Changing an antibody Fv against the RNA chaperone Hfq

The target is Hfq, a bacterial RNA chaperone, here from Spirochaetia. Its site spans a lysine-rich stretch of helix, strands bearing hydrophobic and basic side chains, and nearby loops.

Target sequence: MSTRQHRSDQDQIIEKAKKKASRLTLYLKNGVPVRGKVMAHDSHTVYVITDKSPTLVFKHSISSVFPVRHPVPGKP

Starting antibody: VH: QVQLVQSGAEVKKPGASVKVSCKAFGYTSTRYFIHWVRQAPGQGLEWVGWIFIYNGSTNYAQKFQGRVTMTRDTSISTAYMELSRLRSDDTAVYYCARNEGKYIAFDIWGQGTMVTVSS VL: DIQMTQSPSSVSASVGDRVTIACRASESIGNDLNWYQQRPGKAPQLLIYAASTLQSGVPSRFSGSGSGTDFTLTINSLQPEDFATYYCQQSDDAPFTFGGGTKLEIK

Here is the predicted structure of the unmutated complex.
Amino acid sequence: MSTRQHRSDQDQIIEKAKKKASRLTLYLKNGVPVRGKVMAHDSHTVYVITDKSPTLVFKHSISSVFPVRHPVPGKP
Amino acid sequence: QVQLVQSGAEVKKPGASVKVSCKAFGYTSTRYFIHWVRQAPGQGLEWVGWIFIYNGSTNYAQKFQGRVTMTRDTSISTAYMELSRLRSDDTAVYYCARNEGKYIAFDIWGQGTMVTVSS
Amino acid sequence: DIQMTQSPSSVSASVGDRVTIACRASESIGNDLNWYQQRPGKAPQLLIYAASTLQSGVPSRFSGSGSGTDFTLTINSLQPEDFATYYCQQSDDAPFTFGGGTKLEIK
């Protein structure tokens, strides 16, 4: 799998999430997860509203992305 | 301290366009969203879309797709909503509202701009 | 799109009464539910976000509860300034739809 195709697949998932303002988990290359609603992105960055703080993530730092299901009641 | 101030009332004919402004005061960064919400006379609230002030990214409700354009000018801290091909059922108060925090909720609202579309 | 149904559409109550307002989502929205108060001729004001968290400056007589599809706003001891229209709003998925509103009138 080429790096270019991986970025294209990531961008499709990110764009779909941005359209609905839905939640993703972004795993950074250092293994740190960033979870929250995708509100904006451009060619280099993703803006994610998390339960801790709004976070700007550089796309080159992302290793993988996953959709997030609705939070369990009582667990945001 | 933080305020949103909107442009004044507009009267338009069907088929025209309207551009409403929303100026932000008391902000220290551009990392916030301006949402637009409208309310027809005697009716409830309807979300139109958002613009992210930082980079201009937008999201429009499908109902308005193709008729609405949201822009901003960060040098004067102002967001704009333009609605084209106006019809009588576009008559409403148009509000701008802010979303800045950790959660999508509209904590600061402009005073509203009445847009009347009549023959 | 997620539809939000509020009930009742109006309620008459007296100062000091306890009032509850219901909001139902057409599909699960987790805790992504906000409540707004709108006084006549004024813009809405945020009361509660994330279903149950009070916005800064909102009196503690307001409370929110629920998750998933069924949510409630409660006002425990009505004050004269509470007579207004109340809206729920889901913020789970765009478009961020509102309930139809509940008008609270003085008896």

All structures and binding effects here are computed predictions, not laboratory measurements. Numbering is sequential along each chain. Antibody residues are marked VH or VL, and unmarked residues belong to Hfq. Each design is made from the current lead, initially the starting antibody, and compared with it.

Q: What does VH Tyr103Arg, in CDR-H3, do?

A: It is predicted to bind about as well and is not kept. The tyrosine only grazes Ile49. Arginine forms a salt bridge with Asp51 but also approaches the positive Arg23, so attraction and repulsion may cancel.

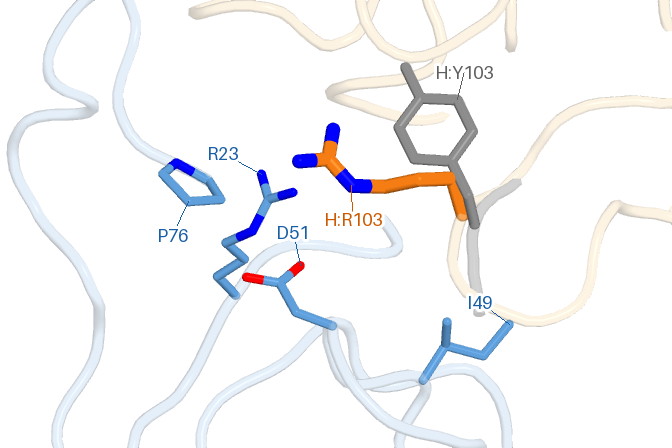
VH Tyr103Arg, with the old side chain gray, the new one orange, and target residues including Arg23, Ile49 and Asp51 blue. Here and below, any dashes link polar atoms that lie close in one sampled model; only those that persist from model to model count as bonds in the text.

Q: How does VH Asn99Gly, also in CDR-H3, fare?

A: Predicted binding is essentially unchanged, and the current lead stays. Asparagine brushes Met39 and Ile49, whereas glycine makes no lasting contact, and VH Lys102 stops resting against Lys52. These contacts appear to contribute little.

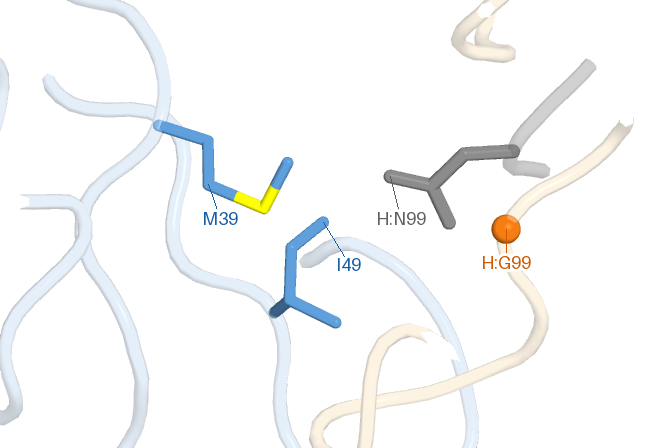
VH Asn99Gly beside Met39 and Ile49.

Q: What follows from VL Ser28Asn in CDR-L1?

A: The design is predicted to bind much as before and is set aside. A hydrogen bond from the serine's backbone to His70 gives way to contact with His70 and Pro73 and a hydrogen bond to the Pro71 backbone, apparently an even trade.

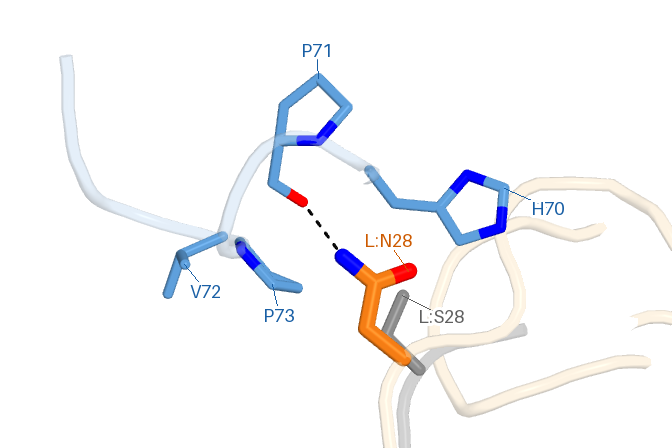
VL Ser28Asn near His70, Pro71 and Pro73.

Q: What happens with VH Lys102Leu + VH Ile104Ser in CDR-H3?

A: The pair is predicted to bind far worse and is dropped. In the current lead, the lysine lies against Asp51 and Lys52, and the isoleucine against Lys37 and Met39. The new design cannot be placed reliably on Hfq, and this result alone cannot divide the blame.

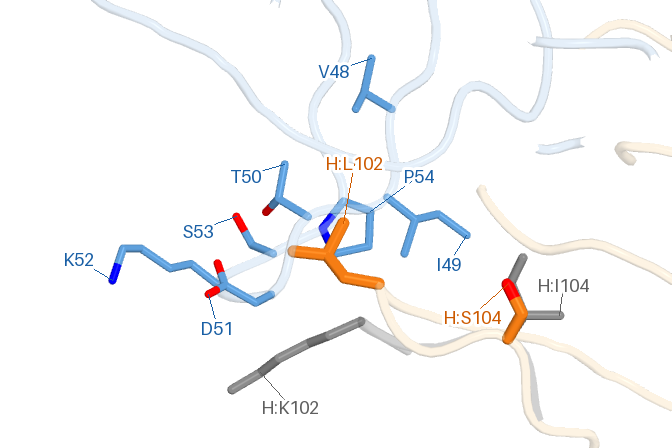
VH Lys102Leu + VH Ile104Ser laid onto the current lead's pose, near Ile49, Asp51 and Lys52.

Q: How does VH Lys102Trp compare?

A: It is predicted to bind worse, so lysine stays. The tryptophan's contacts are uncertain, but the change removes a flexible, positive side chain from beside the acidic Asp51, where a rigid ring may be less suitable.

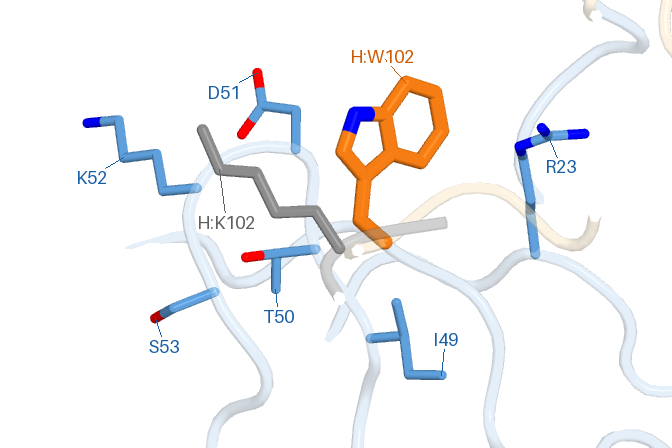
VH Lys102Trp near Arg23, Asp51 and Lys52.

Q: What does VH Lys102Leu do alone?

A: This design is predicted to bind far worse and is discarded. No dependable complex emerges, but leucine alone evidently suffices for a large loss, without VH Ile104Ser. The polar loop around Asp51 and Lys52 seems to prefer lysine to either hydrophobic replacement.

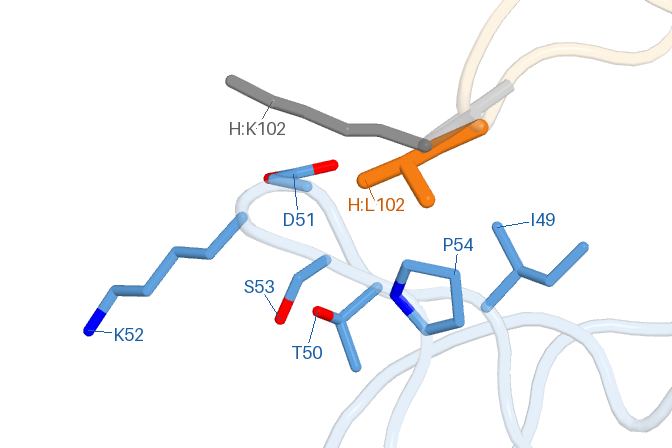
VH Lys102Leu beside Asp51, Lys52 and Ser53.

Q: What is the effect of VH Phe33Tyr in CDR-H1?

A: Predicted binding is far worse, and phenylalanine is retained. Its ring sits against Met39 and Tyr47. Tyrosine adds only a hydroxyl, which may be crowded or costly to bury there, though the new arrangement is too uncertain to confirm this.

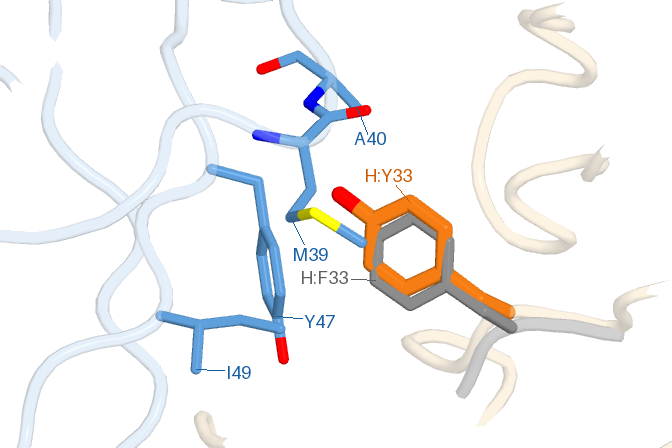
VH Phe33Tyr laid onto the current lead's pose, with Met39, Ala40, Tyr47 and Ile49.

Q: How does VL Asp92Ser, in CDR-L3, turn out?

A: It is predicted to bind about equally well and is not adopted. Serine keeps the backbone hydrogen bond to Lys37 and the hydrogen bond to His70 but gives up salt bridges with Arg23 and Lys37. The contacts of VL Ser28 with His70 and VL Asp93 with Lys20 also go. The contacts do not explain why these losses cost so little.

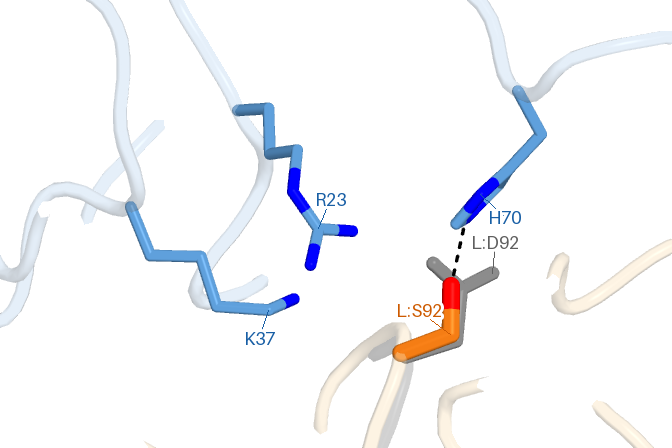
VL Asp92Ser with Arg23, Lys37 and His70.

Q: What comes of VH Asn59Arg in CDR-H2?

A: The design is predicted to bind far worse and is dropped. Asparagine hydrogen-bonds to the backbone of Lys18 and Lys19. Arginine's placement is unresolved, but a long, positive side chain probably fits poorly against this lysine-rich helix.

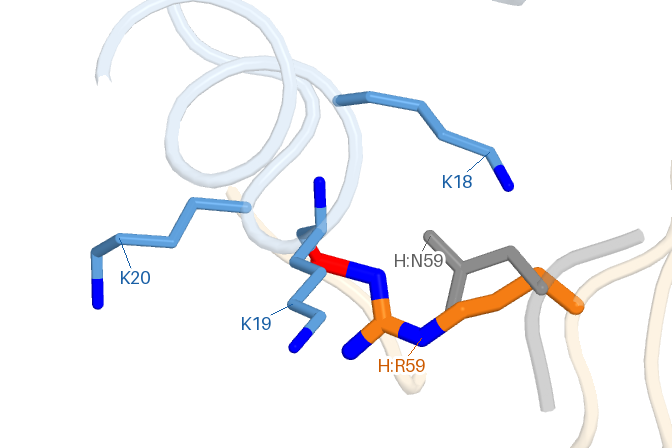
VH Asn59Arg beside Lys18, Lys19 and Lys20.

Q: What about VL Ser91Glu + VL Ala94Gln in CDR-L3?

A: Together they are predicted to bind far worse, and neither is kept. The serine's backbone bonds to Lys37, while the alanine nestles against Lys20 and bonds to it backbone to backbone. Longer side chains might disrupt this close approach, but there is no trustworthy structure, and neither change is isolated.

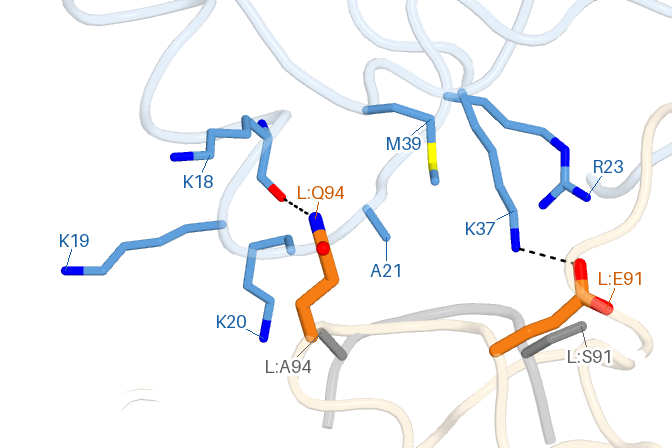
VL Ser91Glu + VL Ala94Gln near Lys20, Ala21, Lys37 and Met39.

Q: What does VL Asp93Ser, in the same loop, do?

A: It is predicted to bind better and becomes the current lead. Aspartate merely leans on Lys20, whereas serine hydrogen-bonds to its backbone. Salt bridges appear from VL Asp1 to Lys20 and from VL Asp32 to Lys37, although VH Ile104 loses contact with Lys37. The small hydroxyl side chain may let VL settle more favorably.

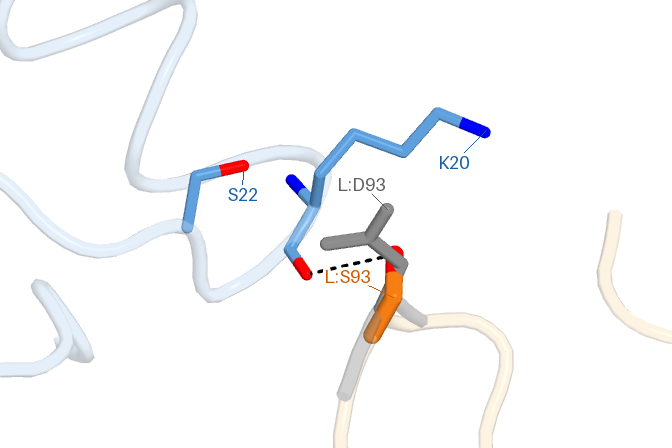
VL Asp93Ser with Lys20 and Ser22.

Q: How does VH Lys102Gly + VL Asp92Lys fare?

A: Binding is predicted to be far worse, so the current lead stands. There, the lysine skims Ile49 and the Asp51 loop, and the aspartate pairs with Arg23 while its backbone bonds to Lys37. The new contacts are unknown. A looser CDR-H3, a reversed charge near Arg23, or both could be responsible.

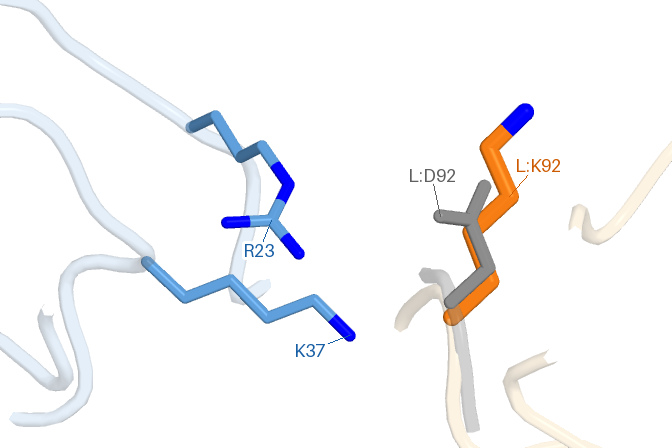
VL Asp92Lys beside Arg23 and Lys37.

Q: What results from VH Ser57Met + VH Gly101Tyr, in CDR-H2 and CDR-H3?

A: This pair is predicted to bind far worse and is left behind. The serine touches Ala40, and the glycine lies just within reach of Ile49 and Pro54. Added bulk at either place might obstruct the fit, but the model settles on no clear arrangement.

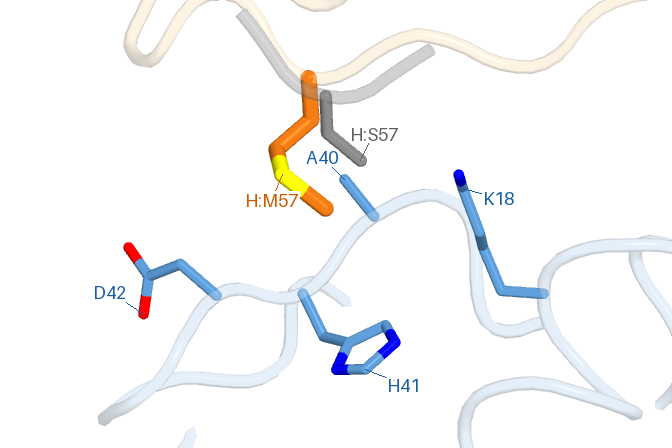
VH Ser57Met near Lys18, Ala40, His41 and Asp42.

Q: What happens with VL Ala94Asp?

A: It is predicted to bind far worse, and alanine stays. An acid might seem suited to the nearby lysines, yet no reliable complex results. Alanine's snug contact and backbone bond with Lys20 may leave little room for a larger, charged group.

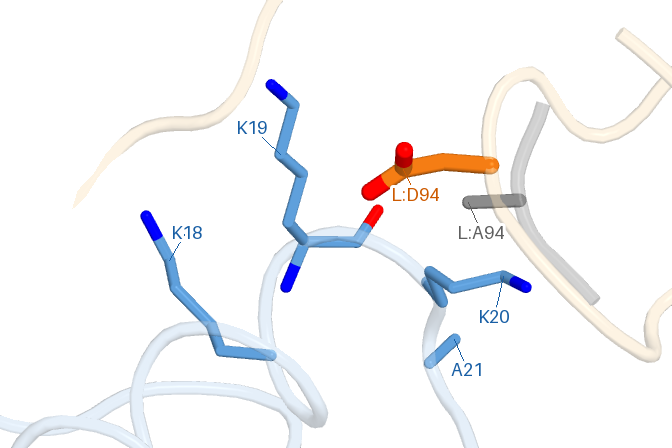
VL Ala94Asp with Lys18, Lys19, Lys20 and Ala21.

Q: What happens with VH Ser57Asp?

A: The design is predicted to bind far better and becomes the current lead, carrying VL Asp93Ser with it. Aspartate preserves the Ala40 contact, meets Lys18 in a salt bridge and hydrogen-bonds to the His41 backbone. VH Asn55 also gains contact with Asp42. A short carboxylate seems well placed to satisfy both a positive charge and a backbone donor.

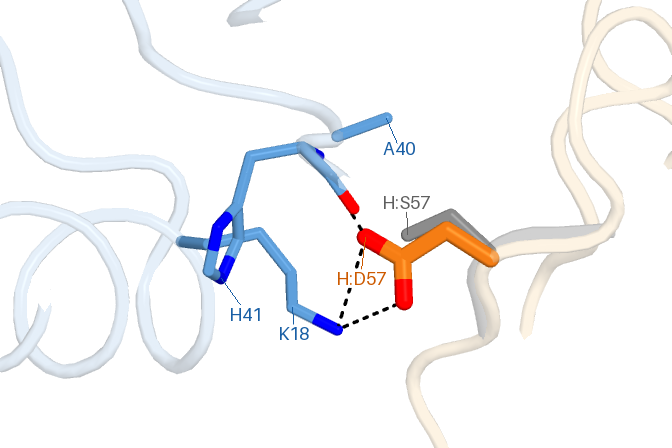
VH Ser57Asp with Lys18, Ala40 and His41.

Q: How does VH Tyr54Asn + VH Lys102Leu compare?

A: Predicted binding is far worse, and both changes are dropped. In CDR-H2, the tyrosine rests on Leu56, while asparagine finds no steady partner. Leucine keeps the Lys52 contact and adds Ser53, but VH Asn55 loses its hydrogen bond and packing with Asp42. Since VH Lys102Leu is harmful alone in an earlier design, the cost of losing the tyrosine is unclear.

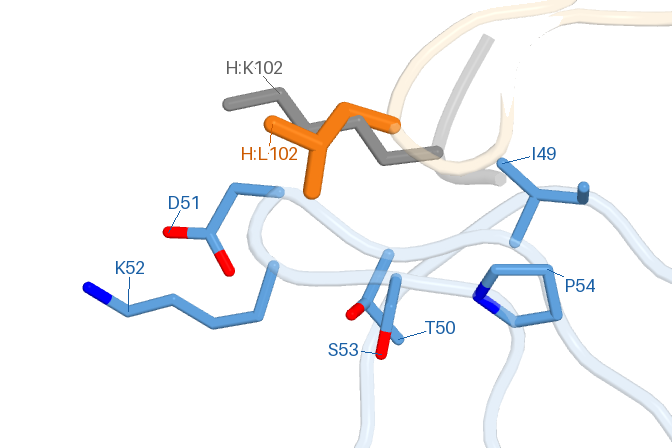
VH Lys102Leu near Asp51, Lys52 and Ser53.

Q: What is the effect of VL Asp92Lys + VL Ala94Leu?

A: The pair is predicted to bind worse and is not kept. The backbone bonds to Lys37 and Lys20 survive, leucine additionally reaches Ala21, and VH Asn59 gains contact with Lys18. However, VH Trp50 loses its Ala21 contact and its bond to the Met39 backbone, and VH Asn59 its bond to the Lys19 backbone. Leucine may displace these neighbors, though the charge reversal could also contribute.

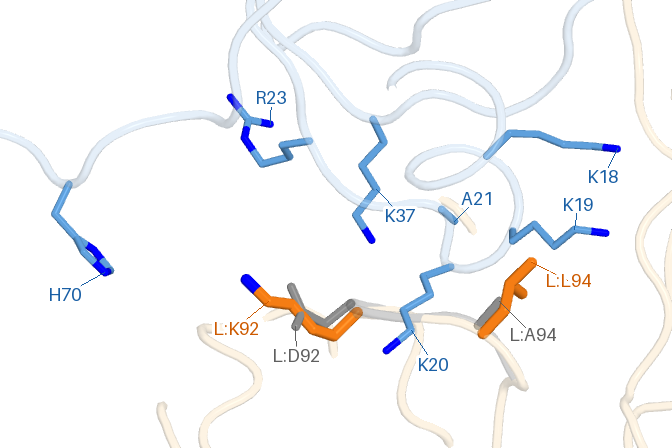
VL Asp92Lys + VL Ala94Leu near Lys20, Ala21, Arg23 and Lys37.

Q: What does VH Asn99Gln + VL Ser91Thr do?

A: This design is predicted to bind better and becomes the current lead. Glutamine settles against Met39, which the shorter asparagine only brushes, and threonine maintains the backbone bond to Lys37. The extra reach may help, but neither change is tried alone, so neither can take the credit.

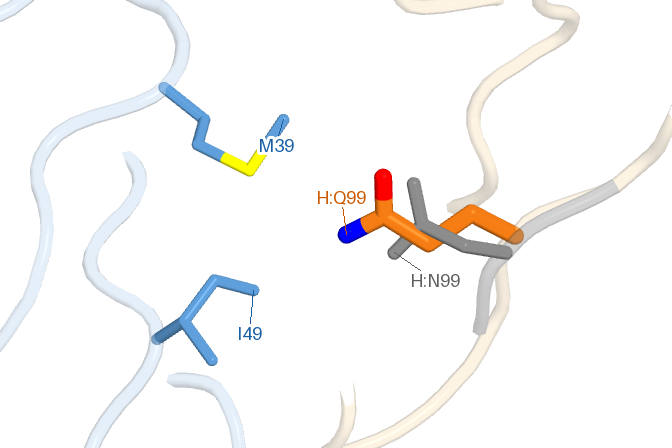
VH Asn99Gln beside Met39 and Ile49.

The best design overall is VH Ser57Asp + VH Asn99Gln + VL Ser91Thr + VL Asp93Ser. It is predicted to bind far better than the starting antibody, with a confidently modelled interface.

Final sequences: VH: QVQLVQSGAEVKKPGASVKVSCKAFGYTSTRYFIHWVRQAPGQGLEWVGWIFIYNGDTNYAQKFQGRVTMTRDTSISTAYMELSRLRSDDTAVYYCARQEGKYIAFDIWGQGTMVTVSS VL: DIQMTQSPSSVSASVGDRVTIACRASESIGNDLNWYQQRPGKAPQLLIYAASTLQSGVPSRFSGSGSGTDFTLTINSLQPEDFATYYCQQTDSAPFTFGGGTKLEIK

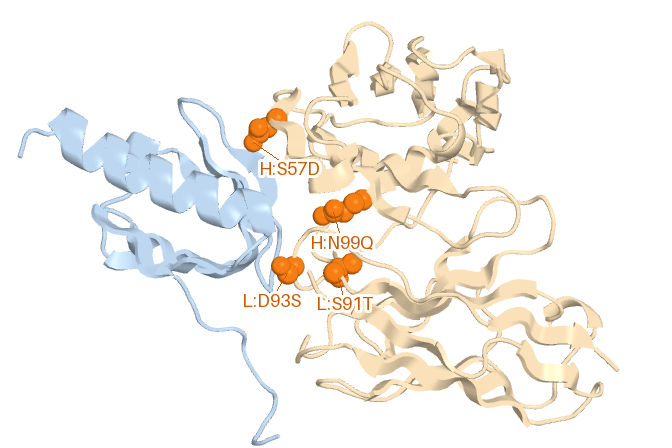
The whole final complex, with Hfq pale blue, the antibody pale orange, and side chains that differ from the start as orange spheres.

Against this target, the predictions favor an aromatic center, with VH Phe33, VH Trp50, VH Phe52 and VL Phe96 covering Ala21, Met39, Ala40 and Tyr47. Along the lysine-rich helix, they favor short side chains and hydrogen bonds to the target's backbone: aspartate at VH 57, which also pairs with Lys18, asparagine at VH 59, serine at VL 93 and alanine at VL 94. Lysine is preferred at VH 102 beside the Asp51 loop, and glutamine at VH 99 is favored together with threonine at VL 91. VL Asp32 answers the charges of Arg23 and Lys37, while VL 92 tolerates serine in place of its acid.

The predictions argue against hydrophobic replacements at VH 102, a hydroxyl on the ring at VH 33, arginine at VH 59, and aspartate, or possibly any larger side chain, at VL 94. Opposite charge appears to help only where the side chain also fits.